Nanobody variants against an XRE family transcriptional regulator from Bacillaceae

Target, XRE family transcriptional regulator (possibly one domain of it): MRELNLDDLLELADEEDKLLNKKLKISKIIYETMKERNLSMKKVADQIEGIGSANISRIVHGENYKINALLKVLELLDLELEVVSKKVEK
Starting nanobody, numbered sequentially along the chain: DVQLQASGGGSVQAGGSLRLSCVASQNVPIPFAQGWYRQVPGSQRERVALIVMGGTMYAGSVEGRFTISRDNAKNSIYLQMNNLKPEDSAVYYCRAFDNDSYWGQGTQVTVSS

Computed backbone of the complex, before any changes:
């Protein structure tokens, strides 16, 4: 029986943690795609001009990175971003 | 559903050590990210340590004193807490993230001066 309530955690989470959660969702998809294709961070970086292994590492670990670096990695991996409007709570 | 069980809390004097454990209750794949959070009543929950595919991140207040680790065979993560201070007193929660977040029950850590 769970005593921990997710609402309690979300209510008290700071802004930095909320951003990390969103970045981790993106990071997971990228990492899984790389594993599926047997691509290391170095192999990915080698195929993108101006992007090093450190950039890939920051993306995978949810660290701070530039949007252009993310978009280049997504393009290489045949992934798309979709931006949708948030709905007001019902 | 993944259930997480945190344990290992207790009371220690300042300077002491504790090791927290968090075990998944089912045979599930290794989650993408796992970590420890702590909370004092009335305050924001603070991220203490996070492990993402072997990379680790620590809150500045615990860096050098706390170590997060994972034992794949036991499907468990640990938080080794050394040189504990009264400021480390809190309820500690473990977390797993894959597509959604899953949280364990809290375990109380009390450090007396």
């Amino acid at each position: 029986m769970r005593e921990l309530n997710l609402d309690d955690l979300l209510e008290l989470a700071d802004e930095e943690d909320k951003l990390l959660n969103k970045k981790l969702k993106i990071s997971k998809i990228i990492y899984e795609t790389m594993k599926e294709r047997n691509l290391s961070m170095k192999k990915v970086a080698d195929q993108i001009e101006g992007i090093g292994s450190a950039n890939i590492s920051r993306i995978v670990h949810g660290e701070n990175y530039k949007i252009n670096a993310l978009l280049k990695v997504l393009e290489l991996l045949d992934l798309e971003l979709e931006v949708v409007s948030k709905k007001v709570e019902k | 559903d993944v259930q997480l069980q945190a344990s290992g809390g207790g009371s220690v004097q300042a300077g002491g050590s504790l090791r927290l454990s968090c075990v998944a209750s089912q045979n599930v794949p290794i989650p993408f990210a796992q970590g420890w959070y702590r909370q004092v009543p009335g305050s924001q929950r603070e991220r203490v340590a996070l492990i993402v595919m072997g990379g680790t991140m620590y809150a500045g207040s615990v860096e050098g004193r706390f170590t997060i680790s994972r034992d794949n065979a036991k499907n468990s993560i640990y938080l080794q807490m050394n040189n504990l201070k009264p400021e480390d007193s809190a309820v500690y929660y473990c977390r797993a993230f894959d597509n959604d977040s899953y949280w364990g029950q809290g375990t109380q850590v009390t450090v007396s001066s």

The structures and outcomes below were all computed, not measured; they are plausible predictions from a structural model that no experiment has checked.

1. The first variant carried F32N in CDR1 and Y102R in CDR3, and it scored below the starting design, which stayed the incumbent. F32 had packed against L24, S27, K28 and Y31 of the target, while Y102 had made no lasting contact. The model did not settle on a reliable placement for the variant, so its new contacts cannot be read. A likely factor is that N32, small and polar, could not replace the broad aromatic packing of F32, though the part played by R102 was not separated.

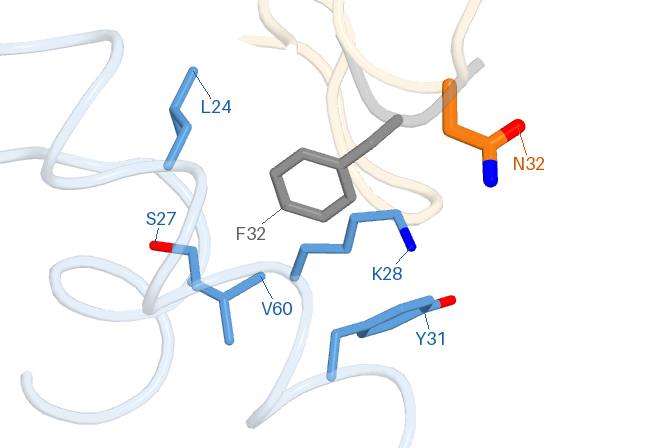
Close-up of F32N, with the old side chain in gray, the new one in orange and target residues L24, S27, K28, Y31 and V60 in blue. These views use one predicted model apiece and draw its polar contacts as dashes; the text goes by what most predictions agree on, which may be fewer bonds.

2. M57S, a single mutation in CDR2, made a better predicted binder and became the incumbent. M57 had only grazed the target's H61, and S57 made no lasting contact in its place. Elsewhere, binder F32 lost its packing on L24 and F97 lost its packing on K25. The contacts therefore do not explain the gain; they show only that little was given up at position 57 itself.

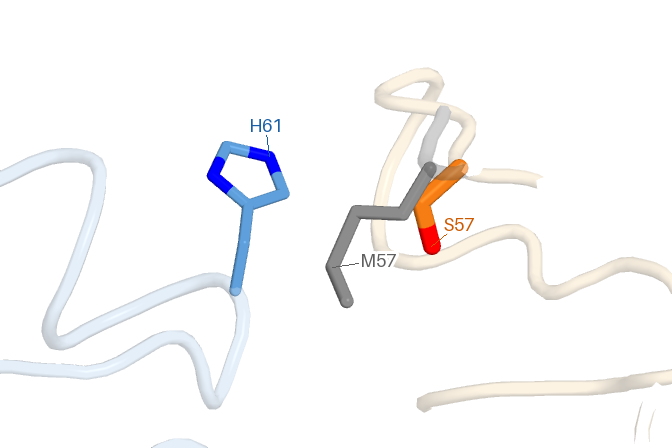
Close-up of M57S beside target residue H61.

3. F32Y in CDR1 was paired with S101L in CDR3, and the variant scored level with the incumbent, which was kept. Y32 held the packing on the target's S27, K28 and Y31 and added side-chain H-bonds to the backbone of S27 and V60. L101 made no steady contact, where S101 had lightly touched N21, and the binder's N99 lost its H-bond to K28. The new bonds at Y32 may have been offset by the loss at N99, but the pair leaves that open.

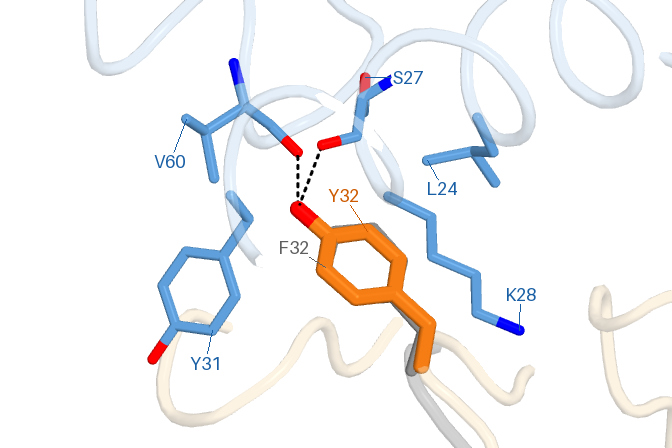
Close-up of F32Y with target residues L24, S27, K28, Y31 and V60.

4. F32Y returned, this time with G55Y in CDR2, and the modelled interaction grew stronger; this variant became the incumbent. Y32 packed on the target's L24, S27, K28 and Y31 and again H-bonded to the backbone of S27 and V60. At position 55, glycine had barely met H61, whereas Y55 packed on H61 and H-bonded to E63. Binder V52 also gained packing on L24. A tyrosine offers both an aromatic face and a polar hydroxyl, which probably suited both places, but the two mutations were not tested apart here.

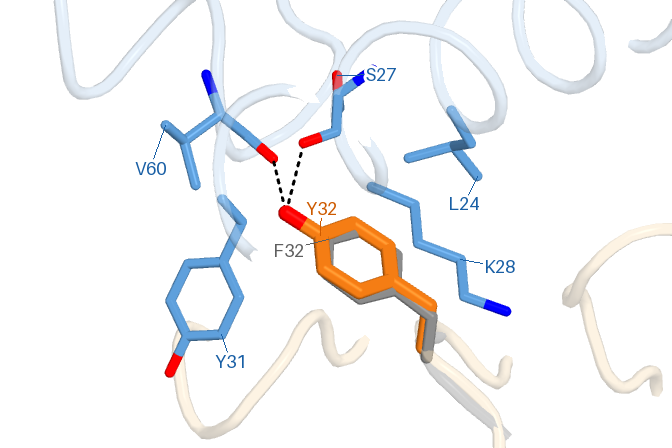
Close-up of F32Y, with the old binder laid onto the new pose, beside target residues L24, S27, K28, Y31 and V60.

5. V52Y in CDR2 and D98W in CDR3 together scored far below the incumbent, which was retained. V52 had packed on the target's L24 and H61, and D98 had formed a salt bridge with K28. No dependable placement emerged for the variant, so neither new side chain can be assigned contacts. Uncharged W98 could not have kept the salt bridge, which probably hurt; how much the bulkier Y52 added is unknown.

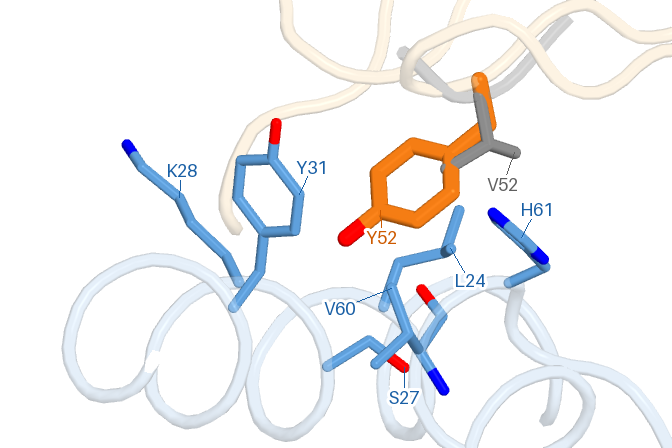
Close-up of V52Y, laid onto the earlier design's pose, with target residues L24, S27, K28, Y31, V60 and H61.

6. Y32F in CDR1 and Y55D in CDR2 gave a much poorer predicted binder, and the incumbent stood. Before the change, Y32 combined packing on the target's L24, S27, K28 and Y31 with H-bonds to the backbone of S27 and V60, while Y55 packed on H61 and H-bonded to E63. The variant's pose was too uncertain to show what replaced them. One plausible problem is that D55 would bring negative charge towards the acidic E63, but Y32F changed at the same time.

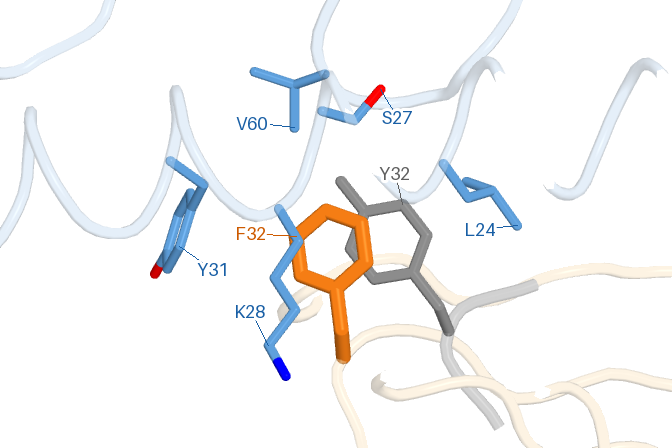
Close-up of Y32F with target residues L24, S27, K28, Y31 and V60.

7. With Y32L in CDR1 and S101H in CDR3, the modelled interaction became far weaker, so the incumbent did not change. Y32 had supplied packing and backbone-directed H-bonds on the target, as before; S101 had only brushed N21. Again the new pose could not be trusted in detail. Leucine has neither an aromatic ring nor a hydroxyl, a likely handicap at position 32, although H101 may also have contributed.

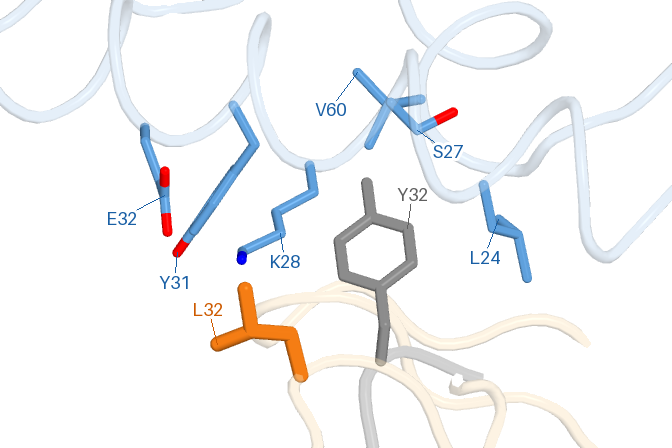
Close-up of Y32L with target residues L24, S27, K28, Y31, E32 and V60.

8. Y32F was next combined with D100E in CDR3, and this variant scored below the incumbent, which was kept. F32 still packed on the target's S27, K28 and Y31, but lost L24 and both H-bonds to the backbone of S27 and V60. Neither D100 nor E100 made a steady contact. The pose shifted: binder R45 gained packing on A13, and F97 exchanged L20 for K25. The missing hydroxyl at position 32 is a reasonable partial explanation, with the shift clouding the comparison.

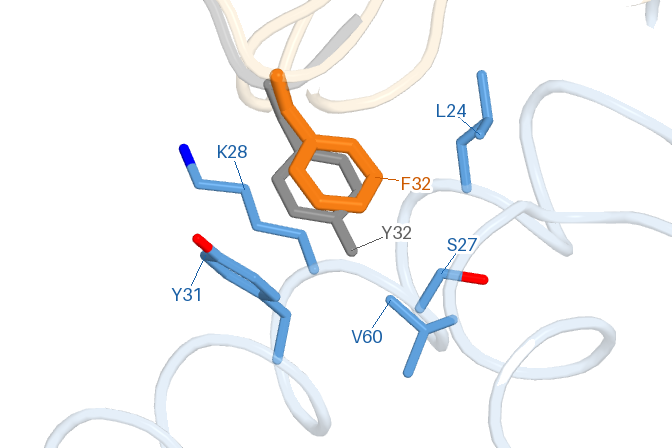
Close-up of Y32F with target residues L24, S27, K28, Y31 and V60.

9. Y32H in CDR1 and V52I in CDR2 produced a far poorer predicted binder, leaving the incumbent in place. H32 did form H-bonds, to the backbone of the target's L24 and to S27, but its packing shrank to K28 alone. I52 preserved V52's packing on L24 and H61. The smaller, more polar ring of histidine probably could not make up for the lost packing of Y32, although V52I was not tested alone.

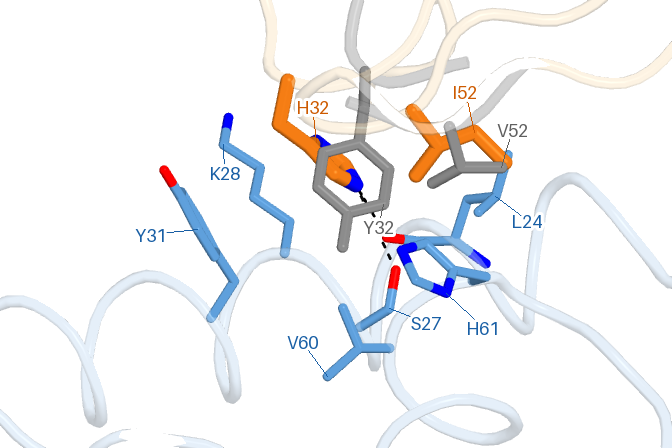
Close-up of Y32H and V52I with target residues L24, S27, K28, Y31, V60 and H61.

10. F97I and D98W, neighbors in CDR3, together scored far below the incumbent, which remained. F97 had packed on the target's L20, N21 and L24, and D98 had held its salt bridge with K28. The variant had no trustworthy pose from which to read replacements. Losing the negative charge at position 98 likely mattered, as may have the loss of the aromatic ring at 97; the pair does not divide the blame.

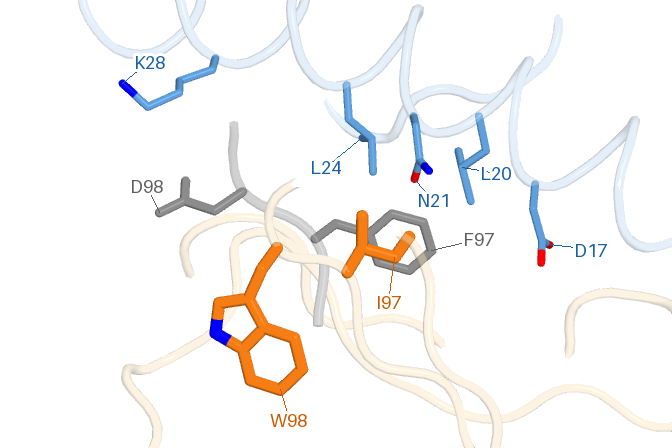
Close-up of F97I and D98W with target residues D17, L20, N21, L24 and K28.

11. P31F in CDR1 and N99D in CDR3 weakened the modelled interaction, and the incumbent was kept. Position 31 made no steady contact before or after. D99 replaced N99's H-bond to the target's K28 with a salt bridge, and binder R95 gained an H-bond to N21. F97 picked up K25 but lost L20, while V52 lost L24. The new salt bridge did not bring a net gain, and the mixed contacts do not clearly say why.

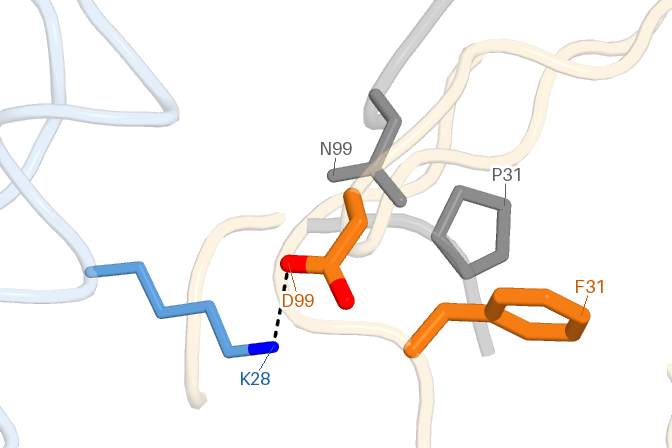
Close-up of N99D and P31F with target residue K28.

12. P31F was then joined to Y32F, its neighbor in CDR1, and the variant scored far below the incumbent, which stayed. P31 had no steady contact to lose, whereas Y32 had its packing and its H-bonds to the backbone of the target's S27 and V60. The prediction gave no reliable pose. Loss of the tyrosine hydroxyl may account for part of the drop, but the effect of the bulky F31 cannot be separated from it.

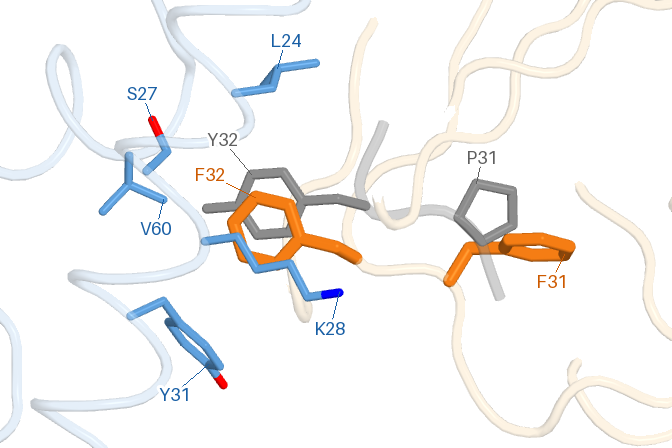
Close-up of Y32F and P31F with target residues L24, S27, K28, Y31 and V60.

13. Y32Q in CDR1 and D98W in CDR3 also gave a far poorer predicted binder, and the incumbent was unchanged. Y32's aromatic packing and D98's salt bridge with the target's K28 were both at stake, and no secure placement showed what Q32 or W98 did instead. Glutamine is polar but has no ring, and tryptophan has no charge, so each probably left a need unmet.

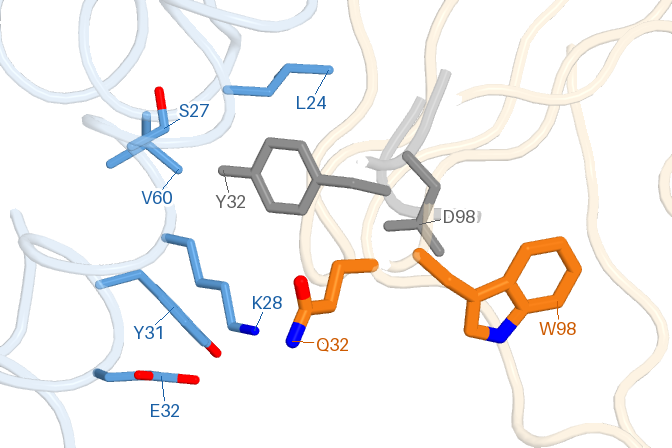
Close-up of Y32Q and D98W with target residues L24, S27, K28, Y31, E32 and V60.

14. M53D in CDR2 and S101L in CDR3 made a better predicted binder, which became the incumbent. M53 had packed on the target's Y31; D53 kept that packing and added an H-bond to Y31 and a salt bridge with K35. L101 packed on D17, L20 and N21, where S101 had scarcely touched N21. The pose shifted as well: binder R45 gained a salt bridge with D17 and L50 packed on H61, while Y37 traded its H-bond to D17 for packing on L20. A33 lost L24 and R47 lost L20. Opposite charge facing K35 probably helped, but the share due to each mutation is unresolved.

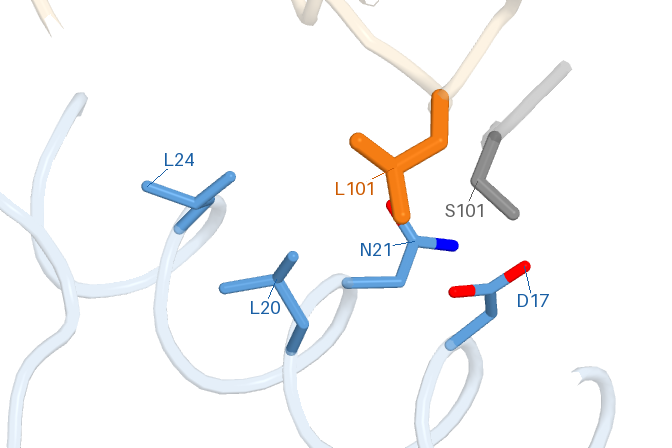
Close-up of S101L with target residues D17, L20, N21 and L24.

15. A33L in CDR1 and D100E in CDR3 scored above the incumbent and replaced it. A33 had made no steady contact, whereas L33 packed on the target's L24 and H61. E100 gave up D100's H-bond to N21 and formed a salt bridge with K25. Binder L50 gained packing on E63 and V52 on Y31, while Y37 lost L20. The larger nonpolar side chain at position 33 probably contributed, alongside the new charge pairing at 100, but the two were not separated.

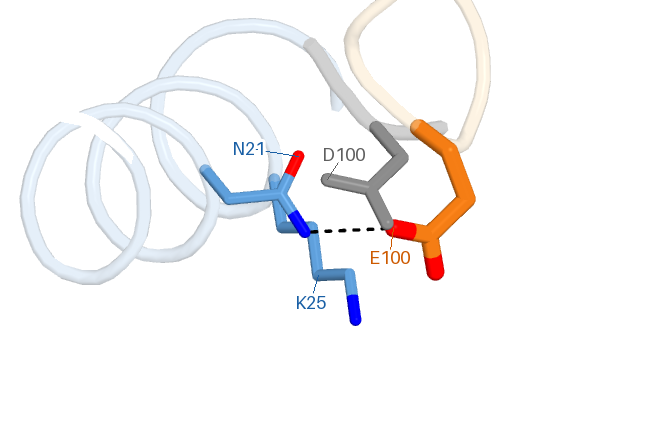
Close-up of D100E with target residues N21 and K25.

16. D53E in CDR2 and L101I in CDR3 made a poorer predicted binder, so the incumbent was retained. E53 reproduced every listed contact of D53: the H-bond and packing on the target's Y31 and the salt bridge with K35. I101 kept the packing on D17, L20 and N21 but lost the backbone H-bond to N21. Binder R95 gained packing on L20 and W103 an H-bond to D17. The lost backbone bond may have counted, but these contacts explain the drop only weakly.

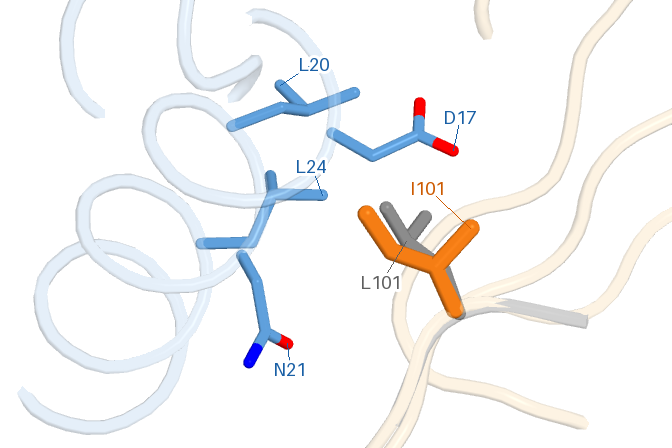
Close-up of L101I with target residues D17, L20, N21 and L24.

The best design overall was the variant from paragraph 15, carrying F32Y, A33L, M53D, G55Y, M57S, D100E and S101L. It was a far better predicted binder than the starting nanobody.

Final nanobody: DVQLQASGGGSVQAGGSLRLSCVASQNVPIPYLQGWYRQVPGSQRERVALIVDGYTSYAGSVEGRFTISRDNAKNSIYLQMNNLKPEDSAVYYCRAFDNELYWGQGTQVTVSS

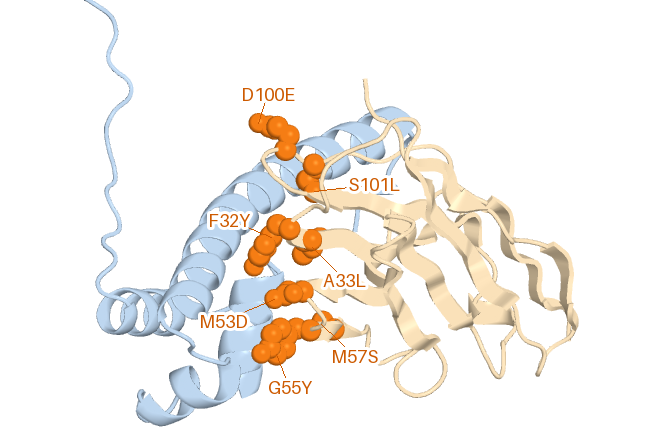
The whole final complex, with the target in pale blue, the binder in pale orange and the side chains that differ from the start as orange spheres.

What this target wants from a binder, as far as the predictions go, is a mix of aromatic packing and well-placed charge. At position 32 they favor tyrosine, which packs on the target's S27, K28 and Y31 and H-bonds to the backbone of S27 and V60. Variants replacing it with F, L, H or Q all fared worse, though always with a second mutation. Nearby, L33 covers L24 and H61, and Y55 adds packing on Y31 and M41.

The target's lysines favor acidic partners: D53 for K35, D98 for K28 and E100 for K25. D98W is best avoided, since all three variants containing it did far worse, again in company. More charge is not always better, however: N99D gained a salt bridge in a variant that still lost ground. On the target's acidic side, the unmutated R45 and R95 pair with D17, and R47 with E63, so these arginines look worth keeping. An acidic residue at 55, close to E63, looks risky.

In CDR3, F97 packs on N21, L24 and K25, and L101 on D17, L20 and N21. L101 brought no gain in its first setting, so its value seems to depend on the surrounding pose. M57S is the only mutation whose benefit was isolated; in the final model S57 packs on H61 and H-bonds to E63, contacts absent when it was introduced.